Designing a minibinder against DEKNAAC103706

The binder covered an exposed β-strand edge and the flanking helices of DEKNAAC103706, a protein from Saccharomycetales. This surface offered backbone groups for strand pairing, aromatic side chains for packing and several charged residues.

Target sequence: MSRWYAKTNNPDYKIFLTTEKLKGEEMIEFAKSPEAGDVVYFGGTTRNSFRDKEVVSLSYEAHKGMALKTLVSLADQCMAKFNTATDRKIHKIAIAHRLGRVPTMEESVIIAISTSHREEGWQSSSWLLDRIKERAEIWKQEEYSDGSESWKENEGSNVPK

Starting binder, 66 residues: MTIDKLAKILKKIKSKVEYGNIMFQLFEKGNHYYLTIAYLDDDGEVVDLQEYRFKDDDELIDPFEQ

This is the structural model for those sequences.
């Protein structure tokens, strides 16, 4: 099994983890809705150079059960933040995170959200991305071209001020 | 808009990426599609912004000339 779907009854969610390459068009196509005026897409990719060492890949690990529950919970919070009983601004939410080795220039995470209007599309997508980065039980390790590896937050003392 | 056209758009965006993250918004108004692409740094700040307007049968090329 290479894809793990979140357990949810909500037909407007597509939330999964996978070891396979992510396909942005799949996520956008799911998020499209006749009632939505826009789709916002976010793709997180690994840069190939930006510091003293060249990053050649990222590796991602997860507690799959916890991560999937957290992603559904965050989608629910996002819906509750922007929707009311009489005004549905967010229509569909798609979240996919890749696990295992992710080469540079390939996506580790894709989010697609459809909304009624452009403003809430940007706002909801930005909010959801930030919450996923803060709370999802998914961890990364960077591999450099010299063969060394590090977790960026473990190197917090190296962050410029 | 077809899946094949979406795949071409994504491939073209990714072929130009020197930044770690991409966020874009696609909406349809009238006979046109409007695409805004934001290139983000690691801190989530926009470092480049591109805008397209096209019809479904248009070839996707460089963004609006500014």
């Amino acid at each position: 099994m290479s894809r793990w779907y979140a357990k949810t009854n909500n037909p407007d969610y597509k939330i999964f983890l996978t070891t396979e390459k992510l396909k942005g068009e799949e996520m956008i196509e799911f998020a499209k809705s006749p009632e939505a005026g826009d789709v916002v897409y976010f793709g997180g990719t690994t840069r190939n150079s930006f510091r003293d060492k060249e990053v050649v890949s990222l590796s991602y690990e997860a507690h799959k059960g916890m991560a999937l529950k957290t992603l559904v919970s965050l989608a629910d919070q996002c819906m509750a933040k922007f929707n009311t009983a009489t005004d549905r601004k967010i229509h569909k939410i798609a979240i996919a995170h890749r696990l295992g080795r992710v080469p540079t220039m390939e996506e580790s995470v894709i989010i697609a959200i459809s909304t009624s209007h452009r403003e809430e599309g940007w706002q909801s997508s930005s909010w959801l991305l930030d919450r996923i980065k803060e709370r999802a039980e998914i961890w990364k390790q960077e591999e450099y071209s010299d063969g060394s590896e590090s977790w960026k937050e473990n190197e917090g003392s190296n962050v410029p001020k | 808009m077809t899946i094949d056209k979406l795949a071409k758009i994504l491939k073209k965006i990714k072929s130009k990426v020197e930044y770690g993250n991409i966020m874009f918004q696609l909406f349809e108004k009238g006979n046109h599609y409007y695409l805004t692409i934001a290139y983000l740094d690691d801190d989530g700040e926009v470092v480049d912004l591109q805008e397209y307007r096209f019809k479904d049968d248009d070839e996707l090329i460089d963004p609006f000339e500014q």

All structures were modelled, and every change in binding was judged by computation rather than by experiment.

In the starting model, the binder's first strand paired with target V39, Y41 and G43. Its first helix lay against target E25 and I28, and its sheet covered target F42 and W122. Each variant carried substitutions in the binder and was compared with the baseline, the best design up to that point.

1. M1Y+M23D was predicted to be strongly deleterious. Binder M1, at the N-terminus, had made a backbone hydrogen bond to target K32, while M23 in the first strand had rested on target F42, W122 and S125. The variant could not be placed with confidence. Burying a carboxylate between aromatic rings is costly, which makes M23D the likelier cause, although the substitutions were not separated.

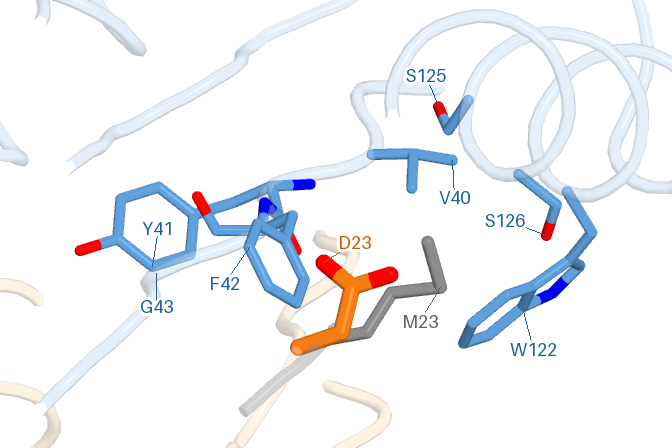
M23D laid onto the baseline pose near target F42, W122 and S125, with the old side chain gray, the new one orange and target residues blue. These views use one predicted model apiece and draw its polar contacts as dashes; the text counts only contacts that most of the models share.

2. For F24L, the predicted effect was deleterious. Binder F24, in the first strand, had packed against target I28 and Y41 and paired with the Y41 backbone. Leucine is hydrophobic but smaller and lacks a flat ring, so it may have filled this space less well. With no reliable pose, that remained an inference.

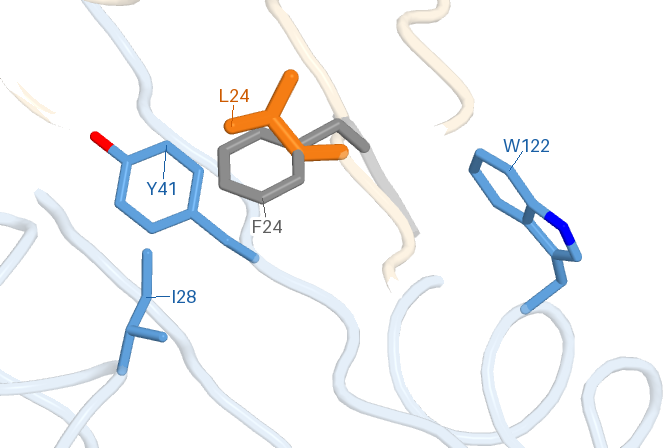
F24L beside target I28, Y41 and W122.

3. N21R+F24I was predicted to be highly deleterious. Binder N21, early in the first strand, had lain against target F42. The variant put a long, charged side chain there and also removed the ring that had met target I28 and Y41. The model settled on no clear binding position, and neither substitution could be blamed individually.

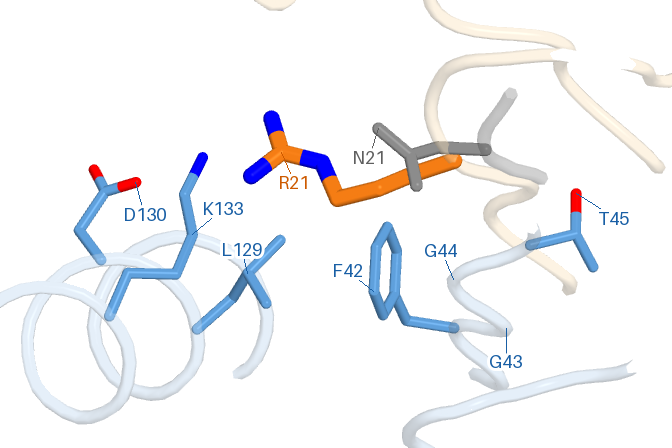
N21R laid onto the baseline pose near target F42, T45, L129 and K133.

4. V17A was predicted to be beneficial and entered the baseline. Binder V17, in the first helix, had only grazed target T45 and M105, and alanine made no consistent contact. Further along the helix, binder L6 gained packing against target E25. Alanine favors helices more than β-branched valine does, so it may have helped the helix settle against the target.

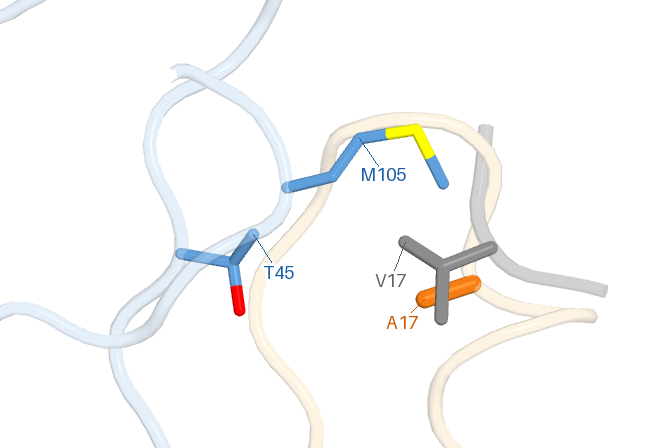
V17A near target T45 and M105.

5. With I3H+M23E, the prediction was strongly deleterious. Binder I3, in the first helix, had touched target E25, and M23 had occupied the patch formed by target V40, F42, W122 and S125. No trustworthy pose emerged. As in variant 1, an acid at position 23 accompanied a large loss, suggesting a preference for a nonpolar side chain, though the histidine may have contributed.

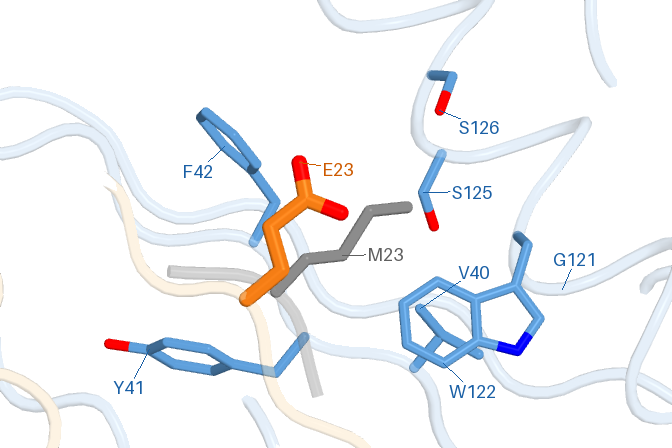
M23E laid onto the baseline pose among target V40, F42, W122 and S125.

6. Q25D was predicted to be deleterious. Binder Q25, in the first strand, had hydrogen-bonded to target D38, W122 and the R118 backbone. Aspartate kept the bond to W122 and formed a salt bridge with R118, but brought a negative charge close to D38. Binder M23 also lost contact with target V40 and S125. New hydrogen bonds, from binder E28 to target G37 and from binder T36 to target R118, did not compensate. Glutamine, which can donate hydrogen bonds as well as accept them, seemed better suited to this mixed site.

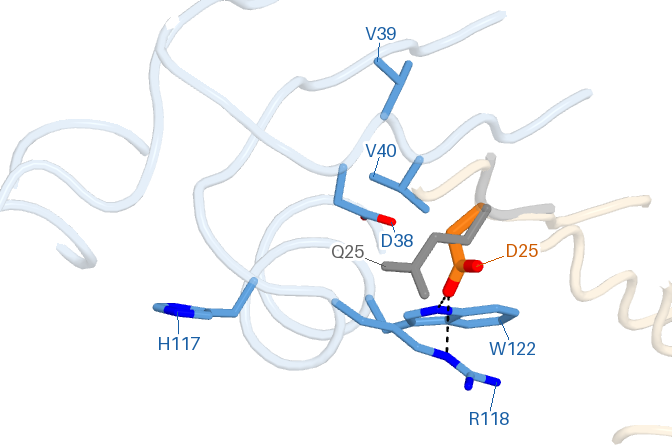
Q25D among target D38, V40, R118 and W122.

7. A strongly deleterious effect was predicted for K14I. Binder K14, in the first helix, had formed a salt bridge with target E107. Isoleucine still touched E107 but could not pair with its charge. Binder L6 also lost contact with target E25, and binder L10 with target E25 and I28, suggesting that the salt bridge helped position the helix.

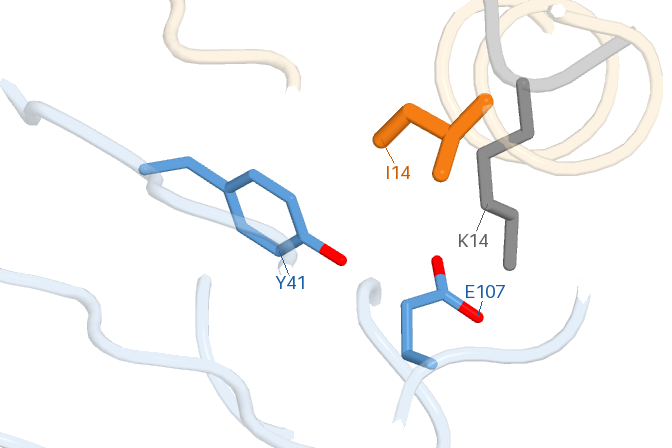
K14I beside target Y41 and E107.

8. F24L, now on the baseline containing V17A, was predicted to be strongly deleterious. Leucine retained the backbone pairing and the packing with target Y41, but no longer reached target I28. The shorter reach plausibly weakened the link between the binder's strand and the target helix in this background.

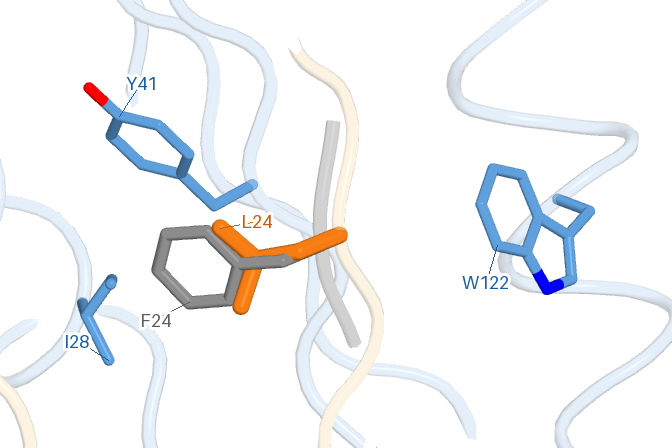
F24L with target I28, Y41 and W122.

9. L6I was predicted to be neutral and was not kept. At this position in the binder's first helix, both isomers packed against target E25 and I28. The site appeared to accept an aliphatic side chain of this size with either branching pattern.

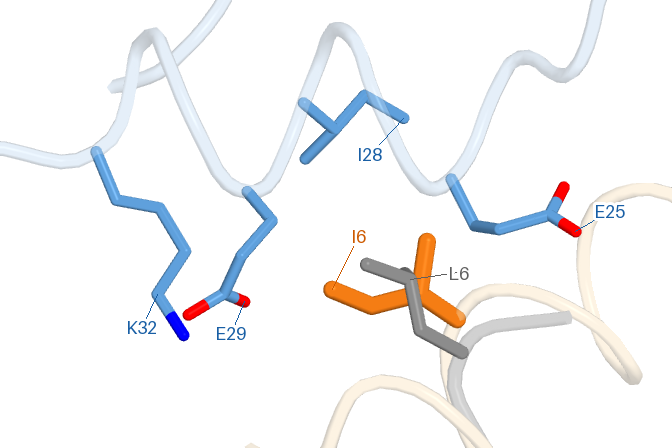
L6I facing target E25, I28, E29 and K32.

10. The prediction for G44N was beneficial, and it joined V17A in the baseline. Binder G44, in a loop, had made no lasting contact, whereas asparagine lightly brushed target F42, L129 and K133. Such marginal contacts explained little. Asparagine tolerates many of the turn conformations that glycine adopts while being less flexible, so it may have steadied the loop.

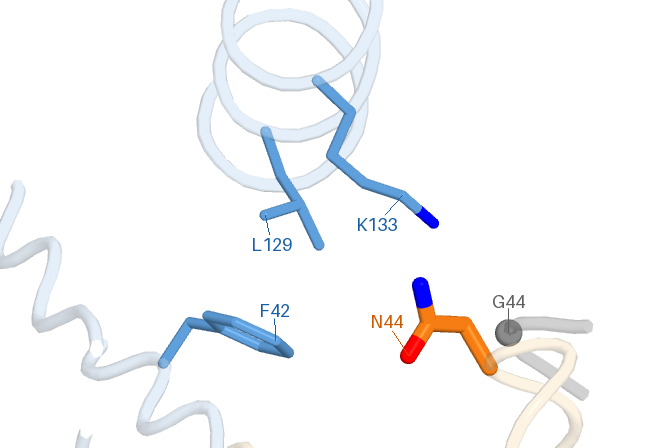
G44N near target F42, L129 and K133.

11. A38Q was predicted to be highly deleterious. Binder A38, in the second strand, had packed against target W122, and glutamine did so too. The only contact lost was a distant one, between binder A7 and target E25. The contacts did not account for so large a decline.

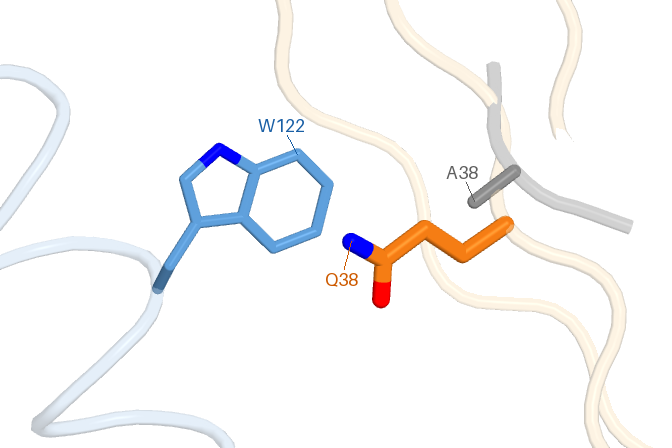
A38Q against target W122.

12. Tested on the baseline that included G44N, L6I was again predicted to be neutral. Isoleucine preserved the packing against target E25 and I28, supporting the view that the exact shape mattered little here. Leucine stayed.

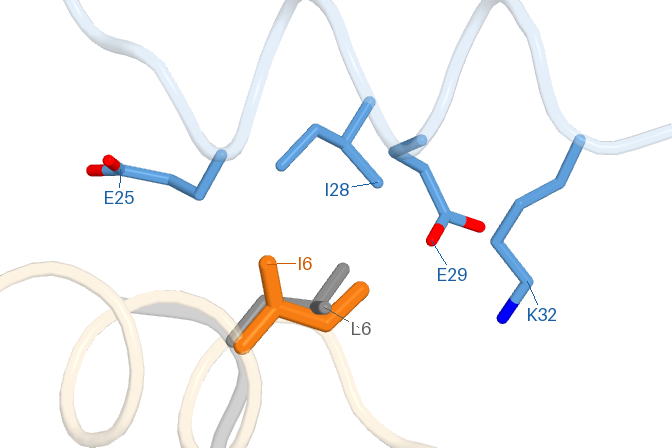
L6I alongside target E25, I28 and E29.

13. I3K+A38Q was predicted to be beneficial, and both substitutions were carried forward. Binder K3 packed against target E25 as isoleucine had, Q38 stayed against target W122, and binder Y19, in a loop, gained contact with target N48. Lysine may have complemented the acidic target helix bearing E25, E26 and E29, although no salt bridge appeared. Since A38Q alone had been deleterious on the same baseline, adding I3K reversed its predicted effect. I3K was not tested by itself, so whether glutamine helped within the pair was unknown.

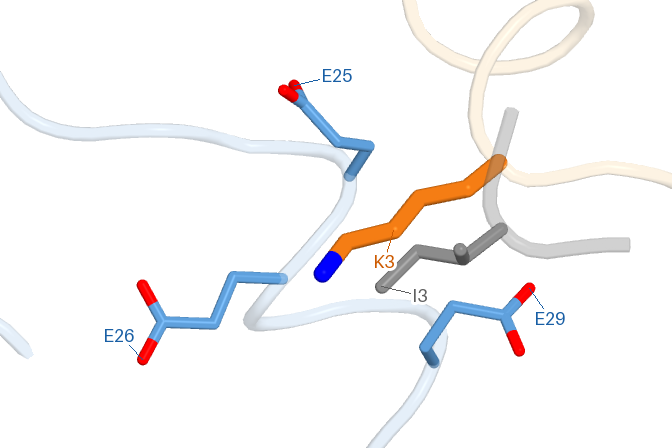
I3K near target E25, E26 and E29.

14. On the updated baseline, K14I was predicted to be deleterious. The salt bridge to target E107 disappeared, and isoleucine only skimmed target Y41, M105 and E107. The penalty was smaller than in variant 7, but both results pointed to the value of a positive charge here.

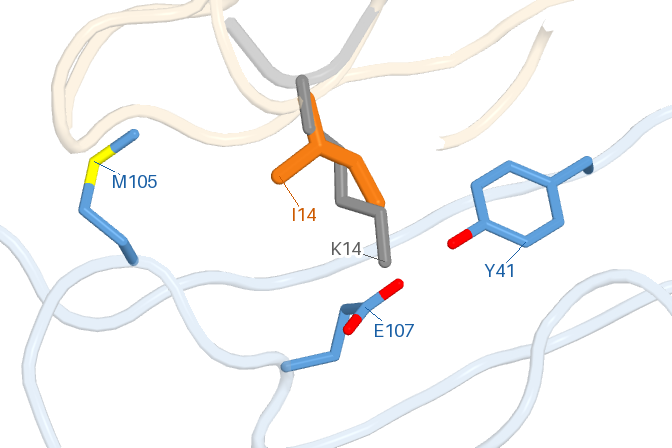
K14I near target Y41, M105 and E107.

15. F24L was predicted to be neutral in this background and was not adopted. As in variant 8, leucine kept its interactions with target Y41 and lost target I28. Binder D42, in a loop, also stopped packing against target R47. The contacts did not explain the milder outcome, and the value of the ring apparently depended on the rest of the binder.

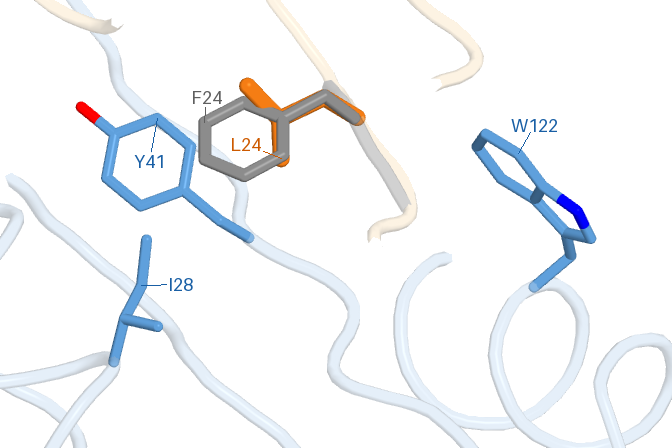
F24L next to target I28 and Y41.

16. Q25E+Q38F was predicted to be strongly deleterious. Both binder glutamines had lain against target W122, and Q25 had also hydrogen-bonded to target D38. The variant yielded no dependable pose. Glutamate may have been repelled by D38, as aspartate seemed to be in variant 6, or phenylalanine may have crowded W122. The two effects could not be distinguished.

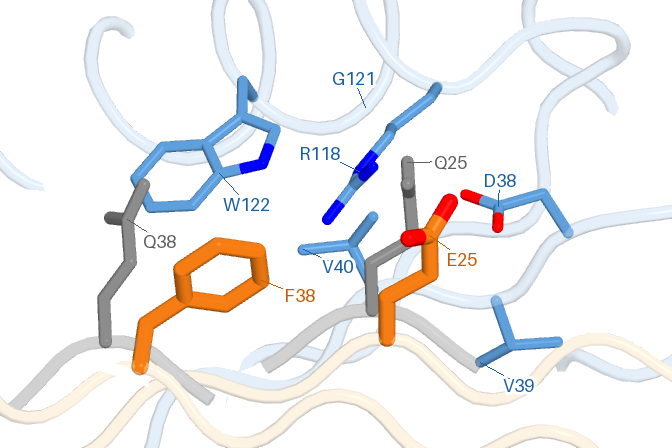
Q25E+Q38F near target D38, V40, R118 and W122.

17. For F27L, the predicted effect was neutral, leaving the baseline unchanged. Binder F27, late in the first strand, had rested on target D38 and R118. Leucine touched target G37 and D38 instead, and binder E28 gained a backbone hydrogen bond with G37. The extended strand pairing may have offset the lost contact with R118.

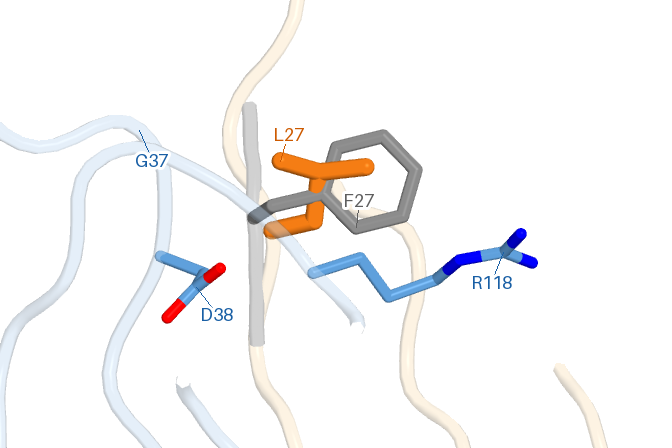
F27L beside target G37, D38 and R118.

The best design was variant 13, carrying I3K+V17A+A38Q+G44N. It ranked far above the starting binder in predicted binding, and its interface was modelled with confidence.

Final binder: MTKDKLAKILKKIKSKAEYGNIMFQLFEKGNHYYLTIQYLDDDNEVVDLQEYRFKDDDELIDPFEQ

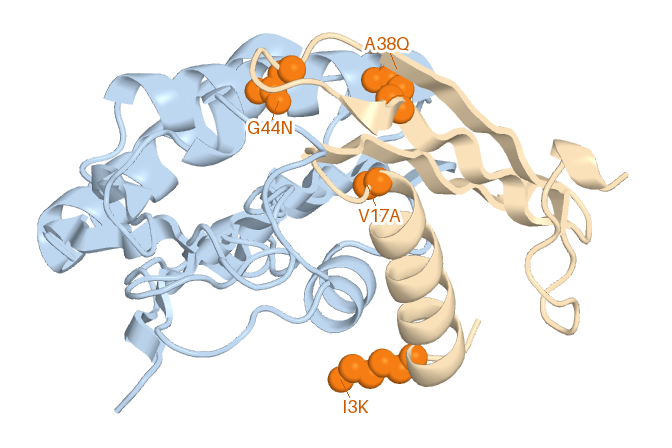
The final complex, with the target pale blue, the binder pale orange and side chains that differ from the start shown as orange spheres.

For this target, the predictions favored a binder strand whose residues 22, 24 and 26 paired with target G43, Y41 and V39. On that strand, they favored nonpolar M23 against target F42 and W122, and an uncharged amide, Q25, among target D38, R118 and W122. Binder F24 was the safest choice against target I28 and Y41, since leucine matched it in only one background. Position 27 accepted phenylalanine or leucine.

In the binder's helix, the predictions favored aliphatic residues at 6 and 10 against target I28, lysine at 14 opposite target E107 and alanine at 17. In the loops, asparagine was preferred to glycine at binder 44, and the best design retained the salt bridge from binder D42 to target R47. Binder Q38 was favored only together with K3. The changes to avoid were an acid at 25, loss of the positive charge at 14 and, on the less direct evidence of paired substitutions, an acid at 23.